A phenylalanine on one helix of the target, a rubrerythrin from an unclassified Paenibacillus, sits where a strip of leucines and isoleucines meets a group of acidic side chains. An 84-residue, three-helix minibinder is modelled across this site.

Target sequence: MYQAPSYWRSLYYMRVDFVPIWSTGFAKAVQLIKEAVQGERNDELFYNELINLAPSQEQAAIIESIRNDERAHNKMFREMYRALTGQEVTGVSS

Starting binder sequence: SERKMLNFFKRLMREAKREIRKLKRKLKRAKKKSKAAREEIEIKIALTAIKNEKKFNVAMRVLKDEEIRKEVDKEFNKFLRIVD

Predicted structure:
Amino acid sequence: MYQAPSYWRSLYYMRVDFVPIWSTGFAKAVQLIKEAVQGERNDELFYNELINLAPSQEQAAIIESIRNDERAHNKMFREMYRALTGQEVTGVSS
Amino acid sequence: SERKMLNFFKRLMREAKREIRKLKRKLKRAKKKSKAAREEIEIKIALTAIKNEKKFNVAMRVLKDEEIRKEVDKEFNKFLRIVD
């Protein structure tokens, strides 16, 4: 079972200064959205393989439901990228 | 059986550990340059840990075999030790 929130989460919040990231402007915001889209796609590949390996239809259906939620998130981030740049997400995963 | 799902998760953890080790090598080099460069890499390490925690949580929501669940938990904890 997943343990209580670990100290790396606390270190993350203690060490991260989001204000300078956002204050560096348009290019950084676009990069963060692109990274989010790429992360959602990698998660989709994980879900699809897990669905394929699930020994029961019940398990596969649960994983599929989770994947569909993540697809909605990916679509939203792609729309944000397009709105900000006028282009589709590009790079290694797109 | 759920054994194939476990083997897949083990492969994902090996890949995740490899990515963390790469980032830690970059962090070691960055510590001699600037605080900003170091912090950027630490953020990437944290994001990688959060992403893999999400995959662990999904696996634990769907796995039913108690022995397989114990093995998945063990593998994720090994990954967390590398993150630290």

The phenylalanine is target F46. The binder's first helix covers it along with target L50 and L53, while the second runs from target W8 past D43 and E70 to I66. The third meets the target's N-terminal region. All structures here, and all gains, losses and ties in affinity, are computed rather than measured. Each variant is built on and compared with the template, the best design so far.

## F56I

Predicted affinity increases with F56I. On the binder's second helix, phenylalanine rests against target Y2, whereas isoleucine has no lasting partner. Elsewhere, binder F9 gains contact with target F46 and L50, so better coverage of that hydrophobic patch may outweigh the loss. This variant becomes the template.

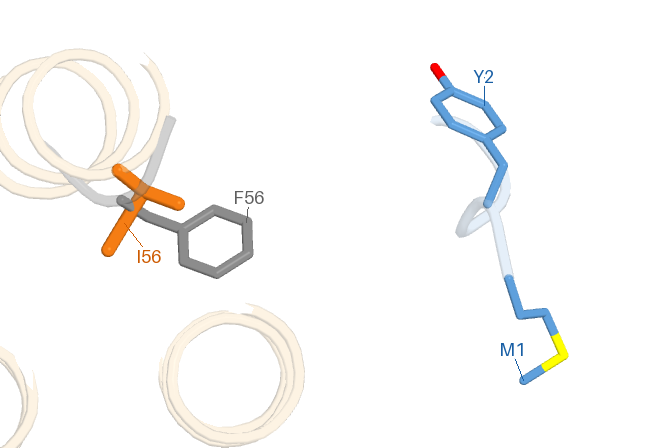
F56I near target M1 and Y2, with the old side chain in gray, the new one in orange and target residues in blue. Throughout, dashed lines are the polar contacts of just the one model drawn; only those that persist from model to model count as bonds in the text.

## M5I+I50L+L80D

M5I+I50L+L80D is predicted to weaken binding greatly. Binder position 5 keeps target L50 and L53 but loses A54, and position 50 leaves target Y12 and V16 to graze L11. Aspartate at 80 gives up leucine's packing on target W8, and the binder shifts. Hydrophobic contact thins at every swapped position, so no single swap can be blamed.

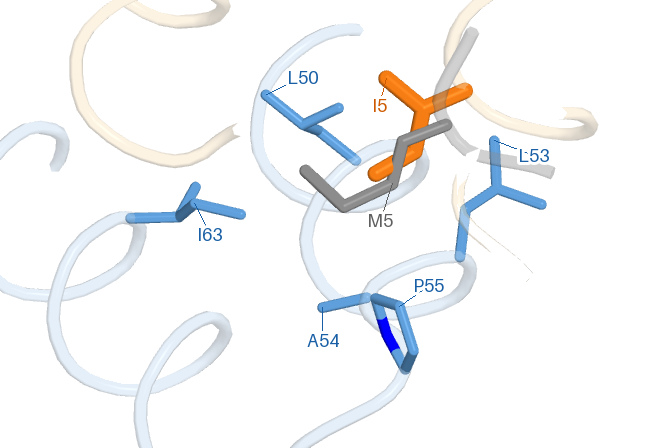
M5I beside target L50, L53, A54, P55 and I63.

## K54G+R61Q+D84L

With K54G+R61Q+D84L, predicted affinity decreases. Glycine removes the salt bridge to target E70, while glutamine at 61 still lies against target I66. At the binder's tip, leucine trades hydrogen bonds with target S6 and W8 for packing on L11 and Y12 and a backbone hydrogen bond to R15. The lost charge pair and glycine's low helix propensity are plausible costs, though neither is isolated.

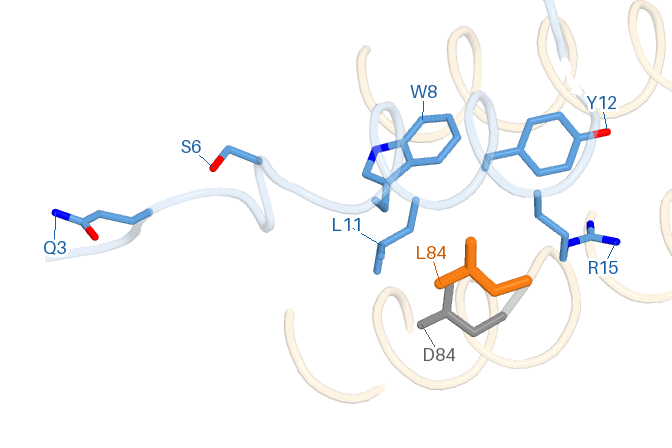
D84L among target S6, W8, L11, Y12 and R15.

## F8L

F8L leaves predicted affinity essentially unchanged, and the swap is not kept. From the first helix, leucine reaches the same target residues as phenylalanine: F46, E49, L50 and L53. The patch apparently does not require an aromatic ring here.

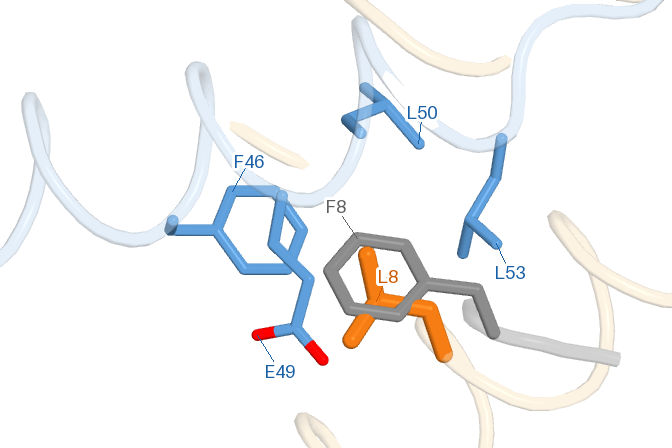
F8L facing target F46, E49, L50 and L53.

## I20V

I20V makes no appreciable difference to predicted binding. Although the binder repositions, neither side chain at this first-helix position holds a contact with the target. The template retains isoleucine.

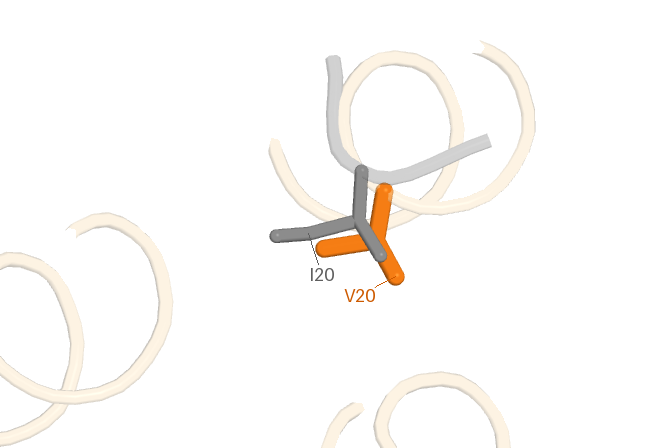
I20V, with no target residue near enough to be drawn.

## E39A+K51Y+K54G

Predicted affinity decreases sharply for E39A+K51Y+K54G, and the binder can no longer be placed reliably. In the template, binder E39 and K51 only brush target K28 and E35, respectively, while K54 pairs with target E70. Removing lysines opposite an acidic surface may be costly, but there are no trustworthy new contacts to confirm it.

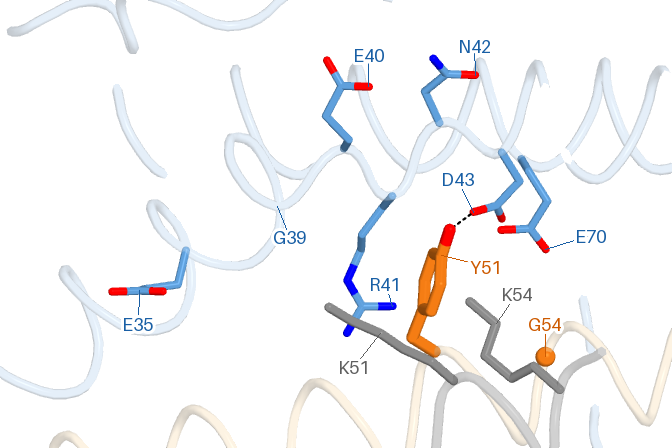
K51Y and K54G near target E35, D43 and E70.

## V58A

V58A is predicted to weaken binding. Valine on the second helix nestles against target F46, Y47 and I66, but alanine reaches only I66. The binder also moves, and its I50 leaves target Y12. In this template, the smaller side chain seems to lose packing without adequate compensation.

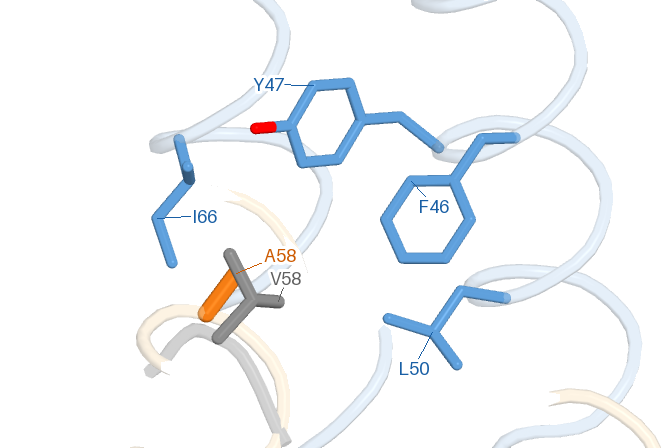
V58A opposite target F46, Y47, L50 and I66.

## I50M+K51D+K64R

Predicted affinity holds about level with I50M+K51D+K64R, so the template stands. Methionine skims target W8 and Y12, where isoleucine packs against Y12 and V16. Aspartate at 51 brings a like charge close to target D43, and arginine at 64 preserves the salt bridge to target E58. The first two changes look unfavorable, and the contacts do not explain why they are tolerated.

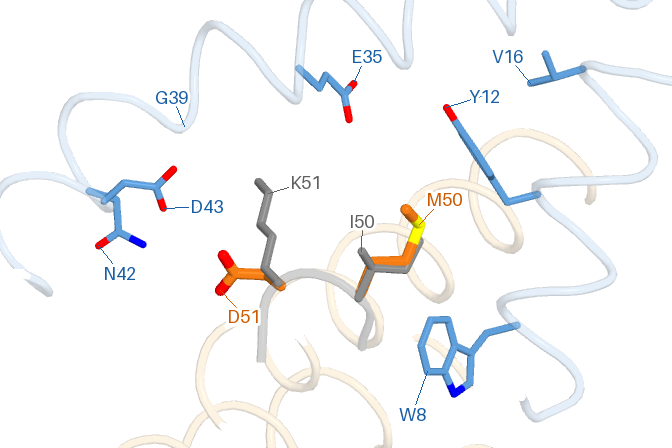
I50M and K51D with target W8, Y12, V16, E35 and D43.

## K55E

K55E decreases predicted affinity. Both side chains lie against target F46, but the binder shifts, separating its E2 from target P55 and its V62 from target I62. Target D43 is nearby, so repulsion of the new carboxylate is a reasonable inference.

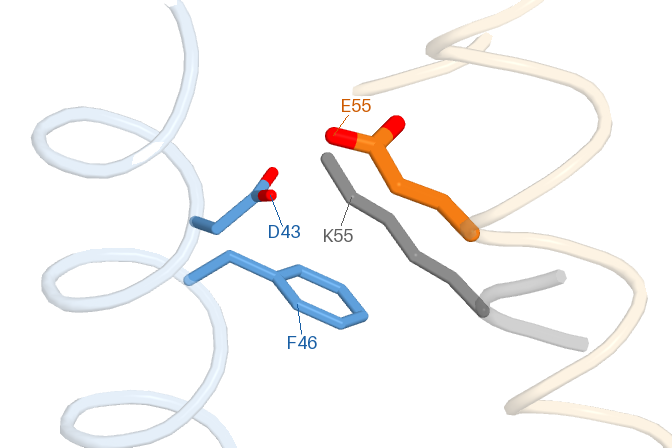
K55E next to target D43 and F46.

## L47Y

L47Y is roughly neutral for predicted binding and is not adopted. Leucine packs against target L32 and E35, while tyrosine makes only glancing contact with E35. Binder K51 and K55 gain salt bridges to target D43, perhaps offsetting the lost packing.

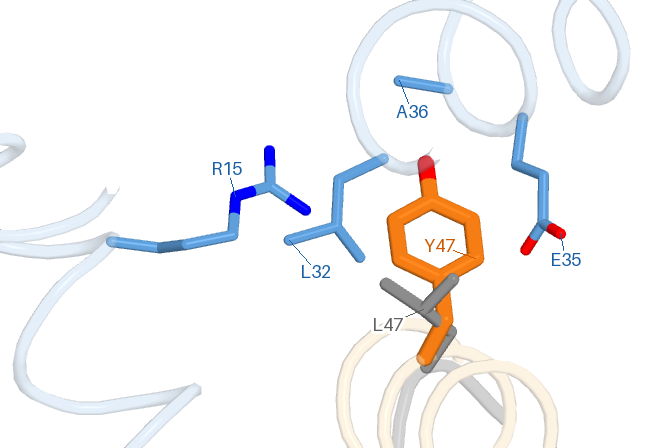
L47Y near target R15, L32, E35 and A36.

## V58A+L80M+D84N

V58A+L80M+D84N is predicted to weaken binding. Alanine again loses target F46 and Y47. Near the binder's C-terminus, methionine lets go of target W8, and asparagine fails to keep aspartate's hydrogen bonds to target S6 and W8. The binder shifts, and losses in either region could contribute.

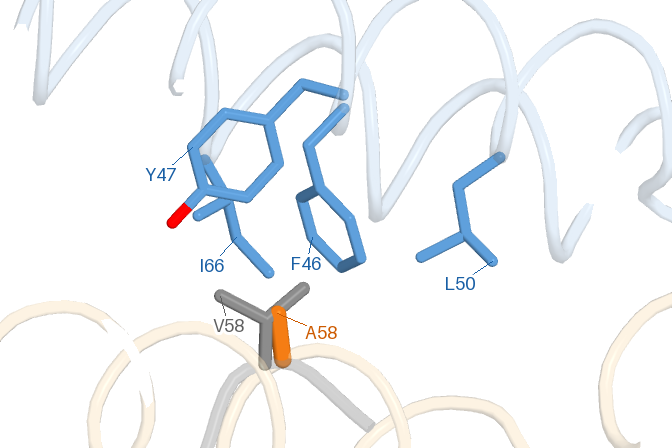
V58A with target F46, Y47, L50 and I66.

## E2D+F9M+I43L

With E2D+F9M+I43L, predicted affinity decreases steeply, and the binder's position on the target becomes uncertain. In the template, binder E2 rests on target P55 and hydrogen-bonds to Q59, binder F9 covers target F46 and L50, and binder I43 just reaches target L32. A shorter acid at 2 or the loss of the ring at 9 could loosen the first helix, but neither swap is tested alone.

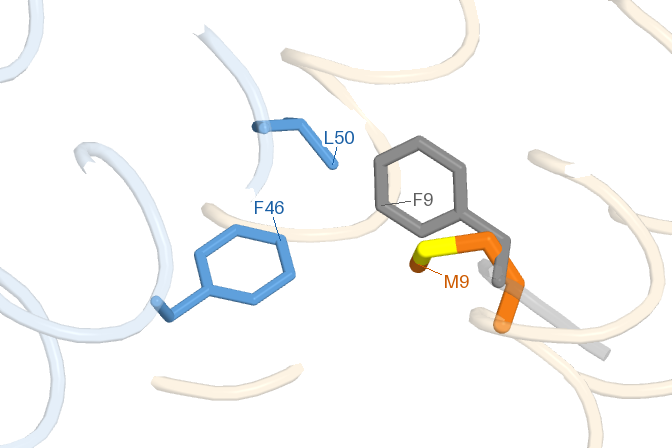
F9M beside target F46 and L50.

## F8L+L47V+V58A

Predicted affinity increases greatly with F8L+L47V+V58A. Leucine at 8 keeps target F46, E49, L50 and L53. Valine at 47 retains target E35 but loses L32, and alanine at 58 touches only target I66. The binder settles differently, bringing its M5 onto target P55 and its E40 and I43 onto target Q31.

Alone, F8L is neutral and V58A is unfavorable, while L47V has no separate test. The smaller side chains may together allow a better seating, but none can take the credit individually. All three join F56I in the new template.

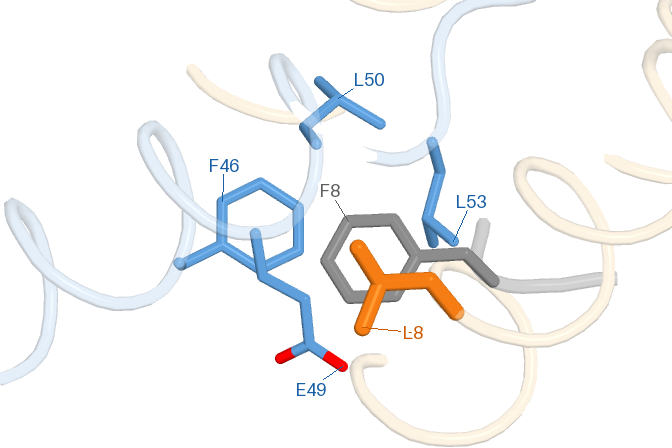
F8L with target F46, E49, L50 and L53.

## S1V+L8M+E39R

S1V+L8M+E39R is predicted to weaken binding severely, leaving no dependable model of the complex. In the template, binder S1 grazes target P55, L8 covers the patch around target F46, and E39 pairs with target K28. Arginine would repel that lysine, a possible cause that cannot be separated from the other swaps.

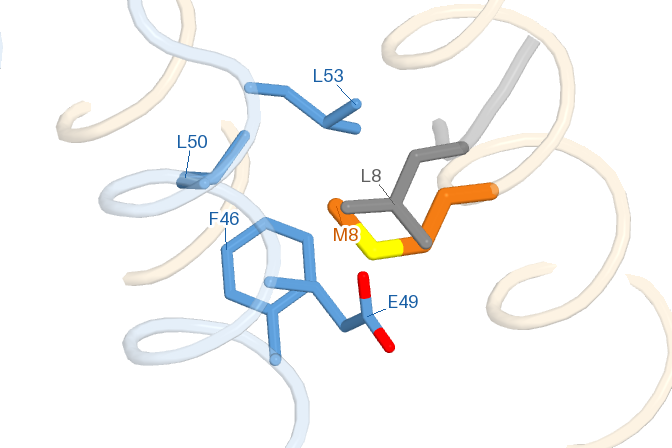
L8M beside target F46, E49, L50 and L53.

## E39D

Predicted affinity stays about the same with E39D. The shorter acid keeps the salt bridge to target K28 and also packs against it, suggesting that either length can serve. The template keeps glutamate.

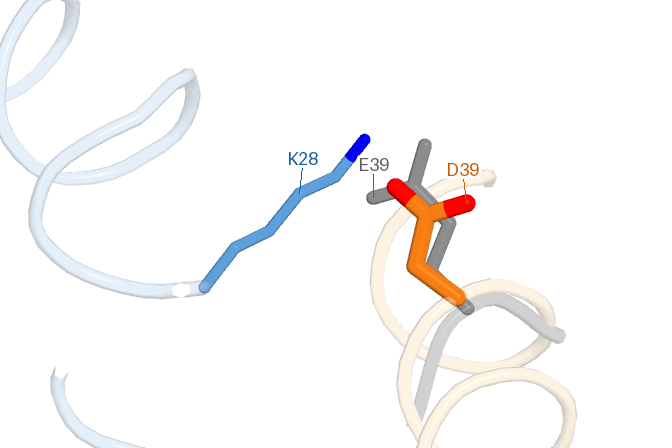
E39D next to target K28.

## K44Y

K44Y brings a large decrease in predicted affinity. Lysine on the second helix both lies against target E35 and forms a salt bridge with it, whereas tyrosine keeps only the packing. The binder moves and its E40 leaves target Q31, so the charge pair probably helps anchor this stretch.

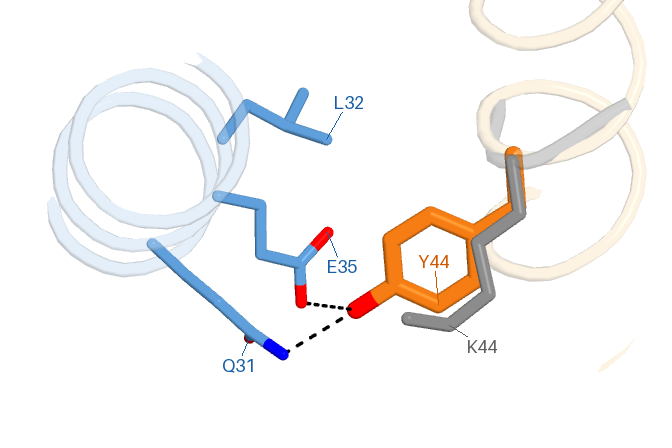
K44Y near target Q31, L32 and E35, with the old binder laid onto the new pose.

## E53F

E53F is predicted to weaken binding substantially. Glutamate rests on target Y2, but phenylalanine finds no stable partner. As the binder shifts, its A49 and L80 lose target W8 and its M5 loses target P55. The bulky ring may fit poorly here despite the aromatic surroundings.

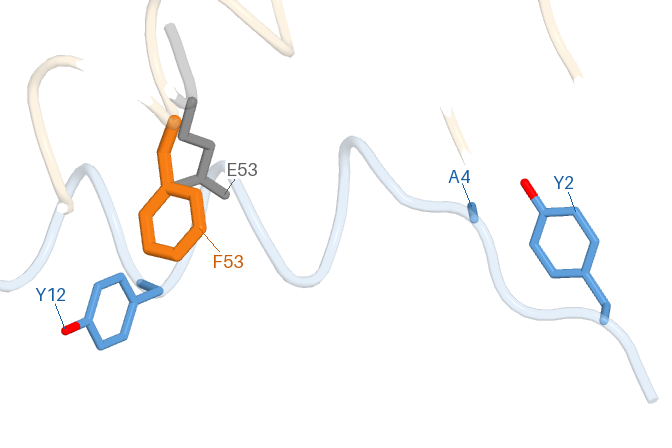
E53F with target Y2, A4 and Y12.

## What the target wants

The best design is F8L+L47V+F56I+V58A, with a confidently modelled interface and much higher predicted affinity than the start.

Its sequence: SERKMLNLFKRLMREAKREIRKLKRKLKRAKKKSKAAREEIEIKIAVTAIKNEKKINAAMRVLKDEEIRKEVDKEFNKFLRIVD

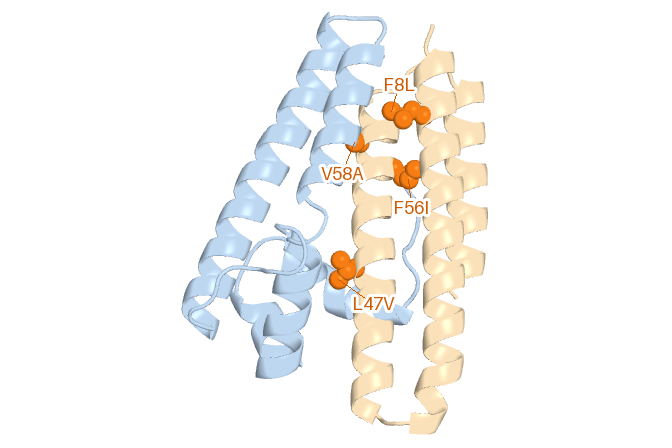
The whole final complex, with the target in pale blue, the binder in pale orange and side chains that differ from the start as orange spheres.

The predictions favor hydrophobic side chains at binder positions 5, 8, 9 and 12 over target F46, L50 and L53, with leucine sufficient at 8. Binder V62 covers target I62 and I63, while binder A49, L80 and V83 gather around target W8. Isoleucine is preferred to phenylalanine at 56. Valine at 47 and alanine at 58 are favored as a set with leucine at 8, and alanine is unfavorable in the variants lacking those partners.

The models also favor complementary charges: binder K44 against target E35, K51 and K55 against target D43, and K54 against target E70. Either lysine or arginine at 64 pairs with target E58, and either acid at 39 with target K28. The clearest swaps to avoid are K44Y, E53F and K55E. Glycine at 54, arginine at 39 and aspartate at 80 also look unfavorable, though they appear only alongside other swaps.